User: The target is a LysM domain-containing protein from Bacillota, and the binder is a 77-residue minibinder.

Target sequence: MYDVYQIMAGDTIDAIANKFGTNSSVIRQLNPNSGFGVGSMIVVPVTNQYFDIYTIKKGDSLYEIARKYNTDYNLLAMLNGISTNDYIYPDTTILVPKKDVKYYFTKDNDTLSSVNKLLGSNINNLLRQNKNIYLREGQLIVYKD

Starting design: MRVVVIVISDKISDDTLSRLASVLKKYEGGDGIVQISLISEDGETKELIQRYKNIDELITELKDNKLIDDYSYRDVD

Predicted starting complex, target first:
């Protein structure tokens, strides 16, 4: 999941990256056409508590990365906006879940009960760890034990 | 389309959330959209939007459990 941030006077990409728990490389990759001027709207990851940044190494596959971080291949691809047919490139970065983090992209027919069962969570933790829960197609829901 | 809007009266606690969750679970499904606003202890607004059935009964049970004082509507498309 991504958010939109408006660049303020005095911002640097490094300071913004630190604010959102990411690095400047990820922000630049999410915003390839931005000049990062004051007032610009940029895409930032919603990740500072739940996701880390992984630098793709030569020979990596998304399957191997998903196994390393105990996540599902399709979920990892969705998290990073990667089509299952896309090539991944060494020295670029992706988001991976932190230890003990589960995540899910909702469907229109989901309920709190169905998401809770799928994640092995409880509703109190879902509501505490996710600012908004809209239960419509494609919303990122996180859960940390 | 009409969305029922409710605000949870009390500060979020484990007890309040557990009572809320127990009520909401009974009414999940259906086509009525309800927006539920909660305020965390640090003042951050949290929102849950979900489809429910039997909305009048849902609201009555929320009031009976002292989870809400009142409700409103908003129109959306």
């Amino acid at each position: 999941m991504y958010d939109v941030y408006q660049i303020m006077a005095g911002d640097t990409i490094d300071a913004i990256a630190n604010k959102f728990g990411t690095n400047s490389s990820v922000i630049r990759q999410l915003n390839p056409n931005s000049g990062f001027g004051v007032g610009s709207m940029i895409v930032v990851p919603v990740t500072n508590q739940y996701f880390d940044i992984y630098t793709i190494k030569k020979g990596d596959s998304l399957y191997e990365i998903a196994r390393k971080y105990n996540t599902d291949y399709n979920l990892l691809a969705m998290l990073n906006g990667i089509s299952t047919n896309d090539y991944i490139y060494p020295d670029t970065t992706i988001l991976v879940p932190k230890k003990d983090v589960k995540y899910y992209f909702t469907k229109d027919n989901d309920t709190l009960s169905s998401v809770n069962k799928l994640l092995g969570s409880n509703i109190n933790n879902l509501l505490r760890q996710n600012k908004n829960i809209y239960l419509r197609e494609g919303q990122l829901i996180v859960y940390k034990d | 389309m009409r969305v029922v809007v409710i605000v949870i009266s009390d500060k979020i606690s484990d007890d309040t959330l557990s009572r809320l969750a127990s009520v909401l679970k009974k009414y999940e499904g259906g086509d009525g959209i309800v927006q539920i606003s909660l305020i965390s202890e640090d003042g951050e607004t949290k929102e849950l939007i979900q489809r429910y059935k039997n909305i009048d009964e849902l609201i009555t049970e929320l009031k009976d459990n002292k989870l809400i004082d009142d409700y409103s509507y908003r129109d959306v498309d």

How does the binder sit?

Advisor: All structures and outcomes here are computed, and none is measured. The binder's strand 3 runs along a target loop, with the backbones of E47 and I49 hydrogen-bonding to the target's K131 and I133. On that strand, L48 rests against the target's L112 and I133, K46 against L127, R128 and K131, and Q50 against T111 and L135.

In helix 1, binder D14 forms a salt bridge with target R128, while L17 and A21 meet N124 and I123. Binder E28, in a loop, hydrogen-bonds to target T111 and S113.

User: What happens with T45S and L48A?

Advisor: The design ranks far worse than the start, and no reliable binding pose emerges. In strand 3, T45 only grazes the target's K131, whereas L48 fits against L112 and I133. Shrinking it to alanine probably leaves that hydrophobic patch unfilled, though the two substitutions are not separated.

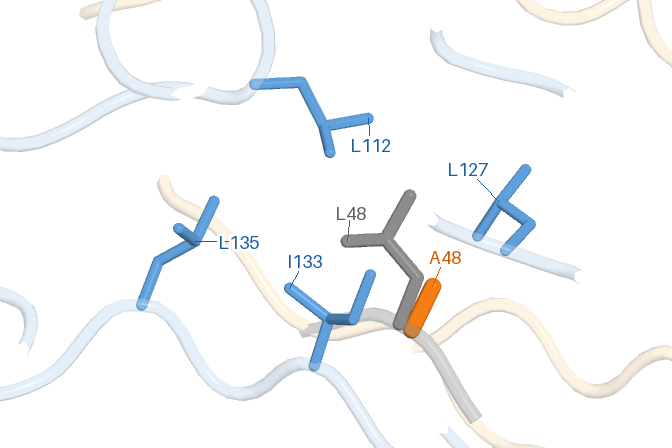
L48A overlaid on the earlier pose near target L112, L127, I133 and L135, with the old side chain gray, the new one orange and target residues blue. In every panel, a dashed line is a polar contact in that particular model; only those that persist from model to model count as bonds in the text.

User: And I49R?

Advisor: It gives a far better predicted binder and becomes the best design so far. Like isoleucine, arginine pairs with the backbone of target I133 and lies against Y134. Nearby, binder E47 gains a hydrogen bond to Y134, and D14 and L17 gain packing against the target's helix, while K46 and E47 lose hydrogen bonds to R128 and N132. A long, charged side chain may suit the aromatic ring, but the contacts do not fully explain so large a gain.

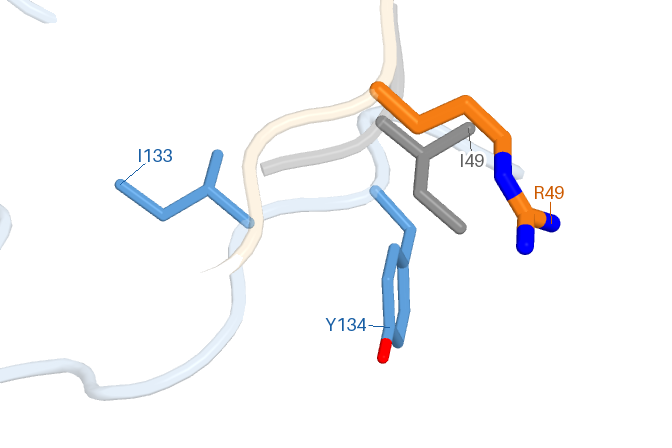
I49R beside target I133 and Y134.

User: With R49 in place, what do S18G and K46A do?

Advisor: Together they rank far worse. S18, in helix 1, gives up its hydrogen bond to target N124. K46 loses its packing on L127 and its bond to that residue's backbone, and alanine only brushes K131 and N132. Both substitutions strip away contacting side chains, so either could be responsible.

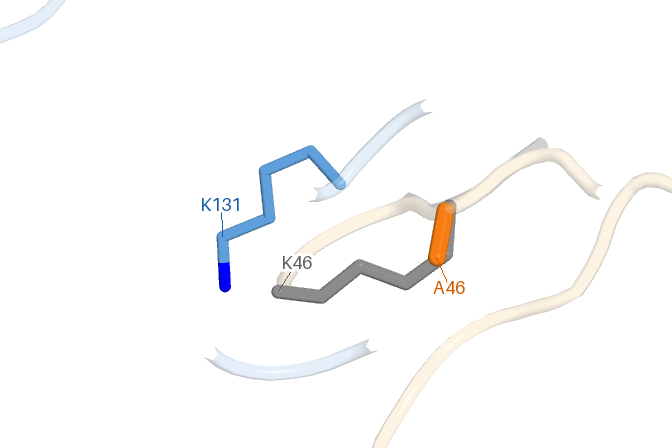
K46A near target K131, with the old binder overlaid on the new pose.

User: How about D14T with Q50F?

Advisor: This is expected to be a weaker binder than the best design so far. T14 keeps the aspartate's contacts with target N124. F50 lies against L112, I133 and L135, but cannot make glutamine's hydrogen bond to the L112 backbone. Losing that bond or the charge at 14 may outweigh the added hydrophobic contact.

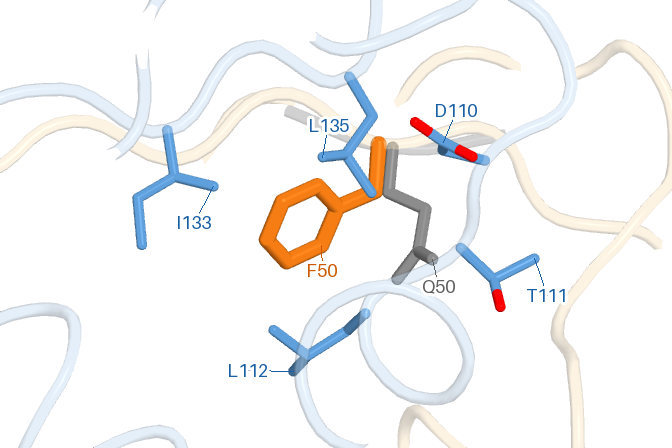
Q50F among target T111, L112, I133 and L135.

User: What about D42E and K46E?

Advisor: The pair is computed to be strongly unfavorable, with no dependable pose. D42, in a loop, is only marginally in touch with target R128, so K46 is the likelier cause. Glutamate might seem suited to the target's R128 and K131, but it has less hydrocarbon to lay against L127 and cannot donate lysine's hydrogen bond.

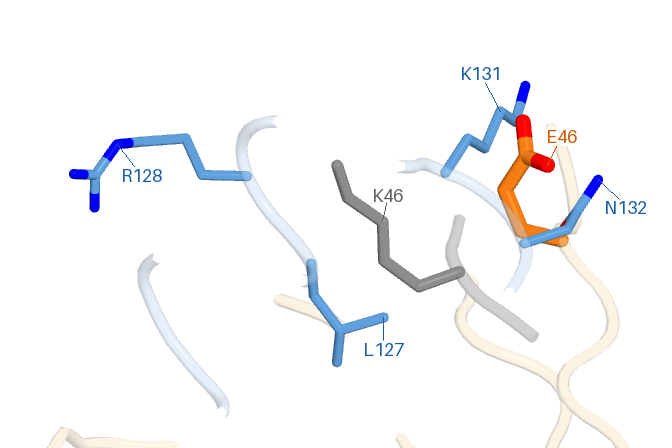
K46E overlaid on the earlier pose near target L127, R128, K131 and N132.

User: And L48Y alone?

Advisor: It ranks far worse, and the prediction settles on no clear pose. Leucine's place against target L112 and I133 is probably too tight for a bulky ring with a polar tip. Together with the alanine design, this suggests a need for a medium-sized hydrophobic side chain.

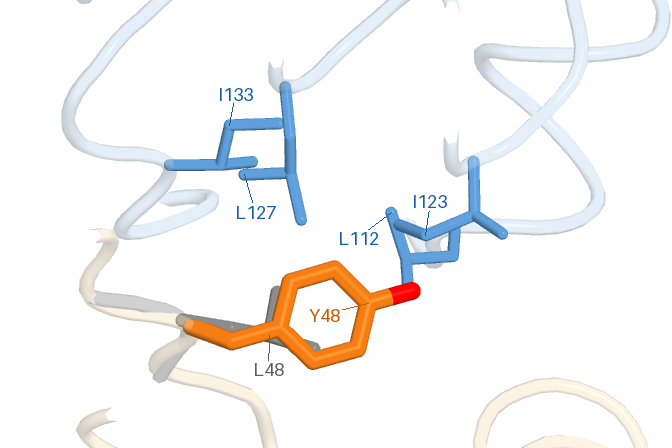
L48Y overlaid on the earlier pose among target L112, I123, L127 and I133.

User: What comes of K11P and L38W?

Advisor: The result ranks better, and both substitutions join R49 in the best design so far. Loop position 11 has no lasting target contact before or after. In strand 2, L38 has none either, but tryptophan reaches target L127. Binder K46 shifts its hydrogen bond from the L127 backbone to that of R128, T45 gains one to K131, and helix 1 loses some packing. Covering L127 plausibly helps, although proline could contribute by stiffening its loop.

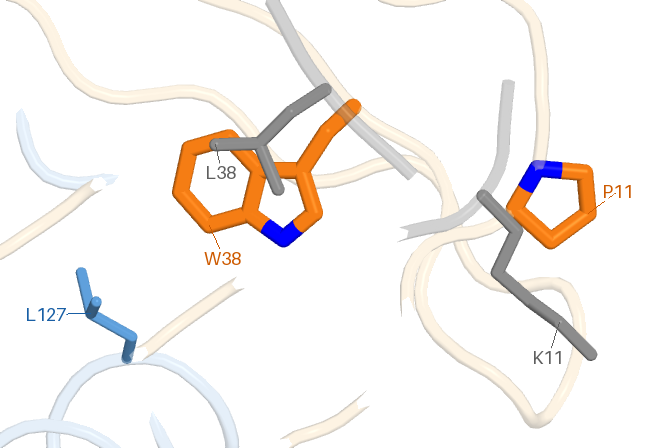
L38W and K11P, with target L127.

User: How do D14S and E28H fare?

Advisor: They make a much poorer predicted binder, without a trustworthy pose. D14 bonds to target N124 through a backbone hydrogen bond, which serine could in principle keep. E28 hydrogen-bonds to T111 and S113, including the S113 backbone, and histidine may be unable to reproduce that arrangement. The loss of D14's charge could also matter.

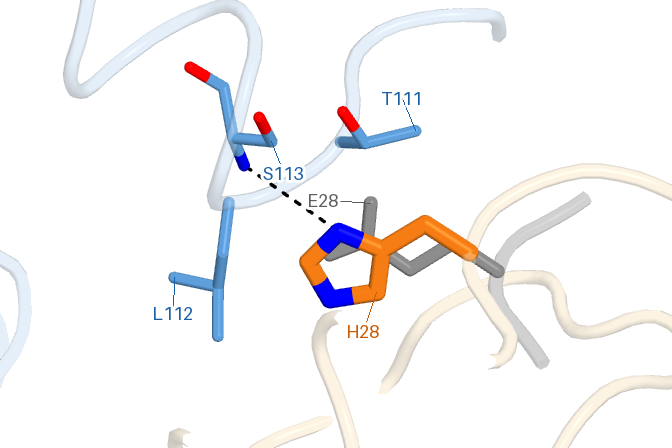
E28H beside target T111, L112 and S113.

User: And D14Q with S18D, both in helix 1?

Advisor: That design ranks worse. D18 keeps serine's hydrogen bond to target N124, but Q14 loses its own and only skims N124 and R128. Binder E28 also lets go of its bond to T111, while E47 gains one to N132. The helix may sit less well, though neither substitution can be singled out.

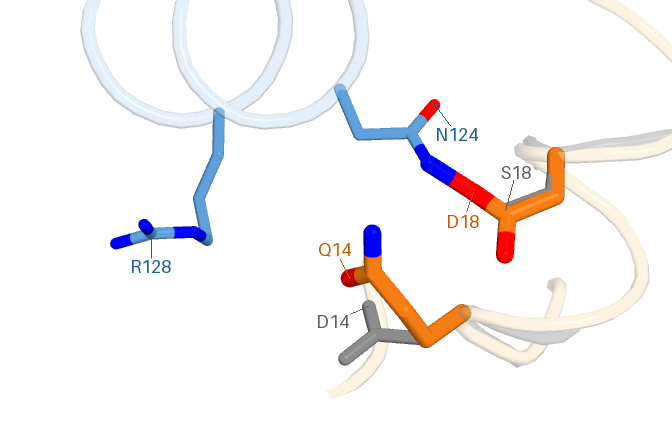
D14Q and S18D near target N124 and R128, with the old binder overlaid on the new pose.

User: What do E28T and E47L do?

Advisor: Predicted binding is far weaker, and no pose is convincing. Threonine is probably too short to match E28's bonds to target T111 and S113. Leucine at 47 could still pair through its backbone with K131 and I133, but its side chain cannot hydrogen-bond to Y134. Both losses may count.

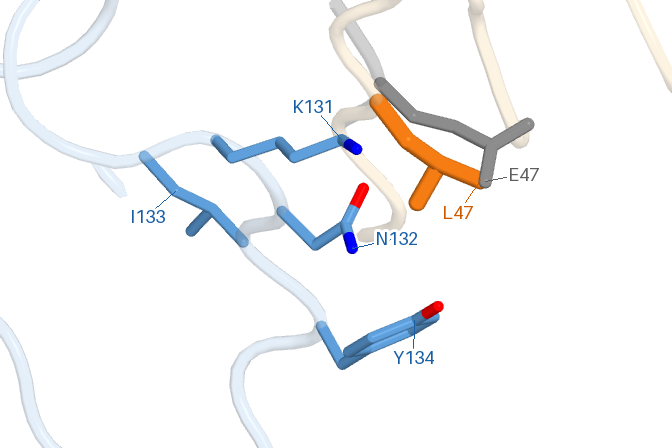
E47L beside target K131, N132, I133 and Y134.

User: What about E28R and R49K?

Advisor: This design ranks far worse and has no well-defined pose. Lysine at 49 retains a long, positive side chain that could lie against target Y134. Arginine at 28 is more drastic, putting a hydrogen-bond donor where glutamate accepts bonds from T111 and S113. That makes it the likelier cause, though it is not isolated.

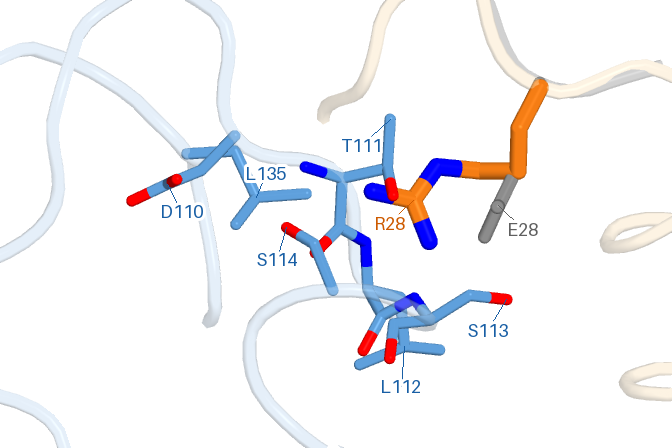
E28R overlaid on the earlier pose near target T111, L112 and S113.

User: And D70E?

Advisor: The ranking is about the same, so the best design so far keeps D70. Neither side chain at this loop position stays in contact with the target, and the charge is unchanged.

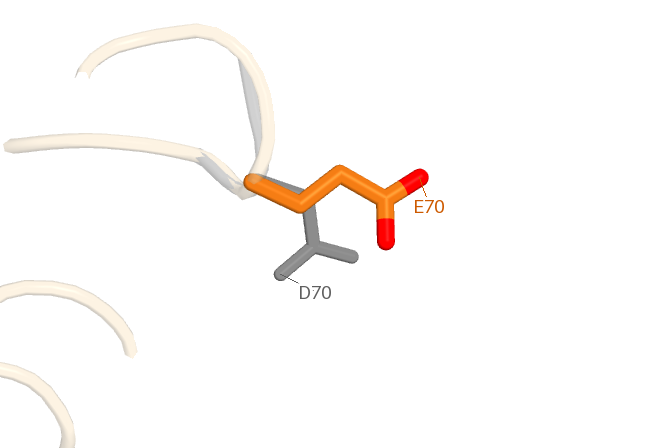
D70E, with the old binder overlaid on the new pose and no target residue close enough to draw.

User: What does K25L do?

Advisor: It is computed to be roughly neutral and is not carried forward. In helix 1, K25 hardly reaches target S113, whereas leucine settles against L112 and I123. However, binder L48 loses its contact with L112, and E28 trades its bond to T111 for one to the L112 backbone. The gains and losses seem to cancel.

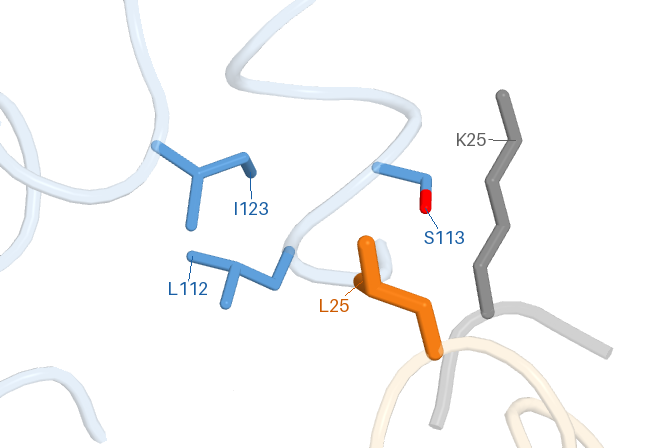
K25L near target L112, S113 and I123.

User: How about E47N?

Advisor: Predicted binding is essentially unchanged, and E47 stays. Asparagine preserves the backbone pairing with target K131 and I133. It replaces the hydrogen bond to Y134 with one to N132 and rests against both residues, so a negative charge appears unnecessary here.

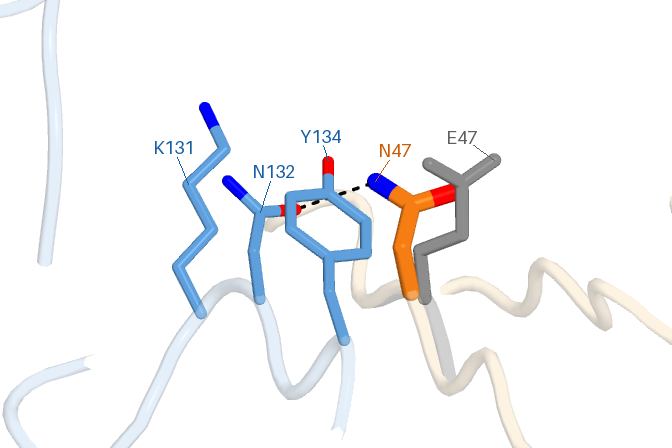
E47N beside target K131, N132 and Y134.

User: And E28K with E47Y?

Advisor: The combination ranks far worse, with no credible pose. Lysine cannot accept E28's hydrogen bonds from target T111 and S113, and tyrosine may crowd the loop where E47 meets Y134. Since position 28 changes too, this says little about tyrosine at 47 by itself.

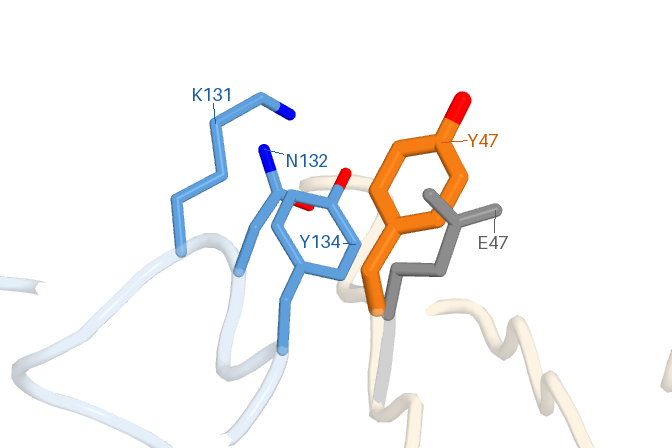
E47Y overlaid on the earlier pose near target K131, N132 and Y134.

User: What happens with K46Y and D75E?

Advisor: The design is expected to be a stronger binder, and it becomes the best design so far with both substitutions. Tyrosine gives up lysine's bond to the target's R128 backbone, but keeps the packing on R128 and K131 and adds L127. Binder T45 loses its bond to K131. Position 75, in strand 4, stays clear of the target, so the ring is the probable source of the gain. It offers a broad nonpolar surface that alanine and glutamate lack, and removes a positive charge from beside R128 and K131.

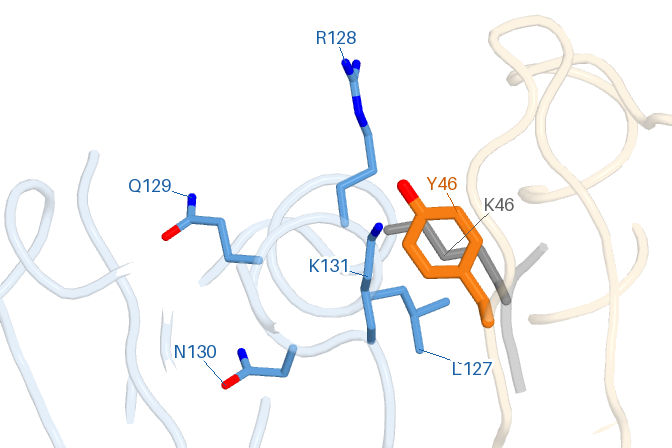
K46Y against target L127, R128 and K131.

User: What about R49I and Q50L?

Advisor: They yield a poorer predicted binder. I49 still meets target Y134 and adds backbone pairing with L135. L50 keeps glutamine's contact with L135 but loses the bond to the L112 backbone, and binder D14 loses its bond to N124. Undoing the favorable I49R probably accounts for part of the drop.

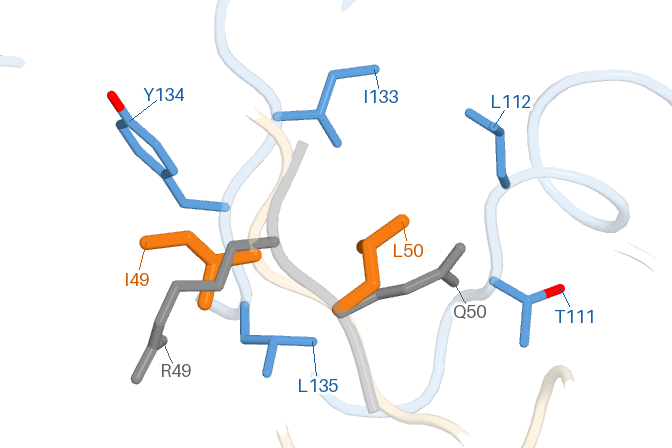
R49I and Q50L near target L112, I133, Y134 and L135.

User: And R51K?

Advisor: It ranks about level with the best design so far and is not kept. R51, in strand 3, only brushes target D108, and lysine makes no persistent contact, so little appears to be at stake.

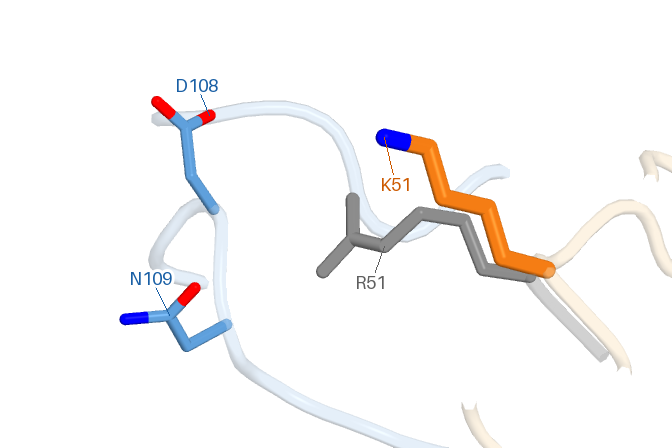
R51K near target D108 and N109.

User: How do R49Q and Q50D fare?

Advisor: They are computed to be unfavorable. Q49 keeps the contacts with target I133 and Y134, and D50 keeps those with the L112 backbone and L135, so the contacts do not explain the decline. The pair makes the strand more negative, which may matter near target D110.

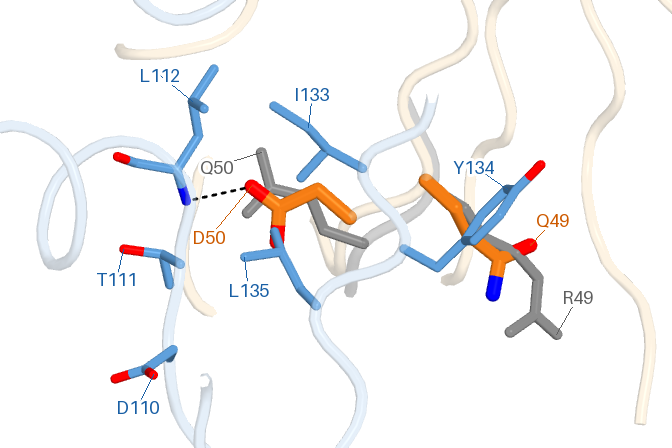
R49Q and Q50D near target D110, L112, I133, Y134 and L135.

User: Which design is best overall, and what does this target want?

Advisor: The best carries K11P, L38W, K46Y, I49R and D75E. It ranks far better than the start, and its interface is predicted with confidence.

Final design: MRVVVIVISDPISDDTLSRLASVLKKYEGGDGIVQISWISEDGETYELRQRYKNIDELITELKDNKLIDDYSYREVD

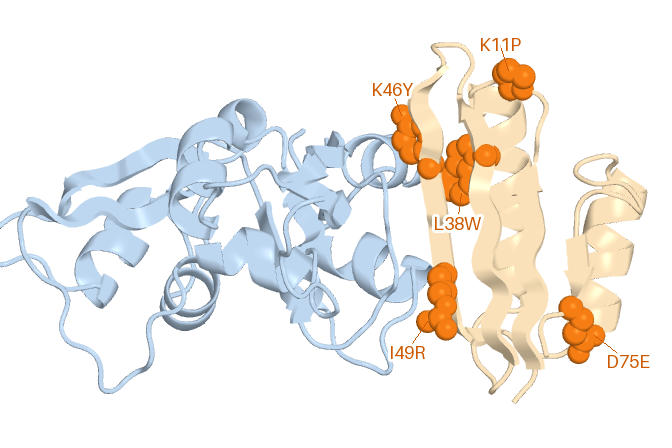
The final complex, with the target pale blue, the binder pale orange and side chains that differ from the start as orange spheres.

The predictions favor a binder strand that pairs, through positions 47 and 49, with the backbone of target K131 and I133. The clearest side-chain preferences are leucine at 48, against L112 and I133, and arginine at 49, against Y134. Position 47 accepts glutamate or asparagine. Aromatic residues at 38 and 46 appear to help by covering target L127, although each arrives alongside another substitution.

They also favor keeping the binder's polar contacts: E28 with target T111 and S113, Q50 with the L112 backbone, S18 with N124, and D14 with N124 and R128. Every design that replaces one of these ranks lower, most sharply and consistently for E28, though always with a second change present.

The changes to avoid, on these predictions, are a much larger or smaller side chain at 48, a small or acidic one at 46, and loss of the glutamate at 28. Conservative substitutions at 51 and 70, or extra hydrophobic contact at 25, bring no predicted gain.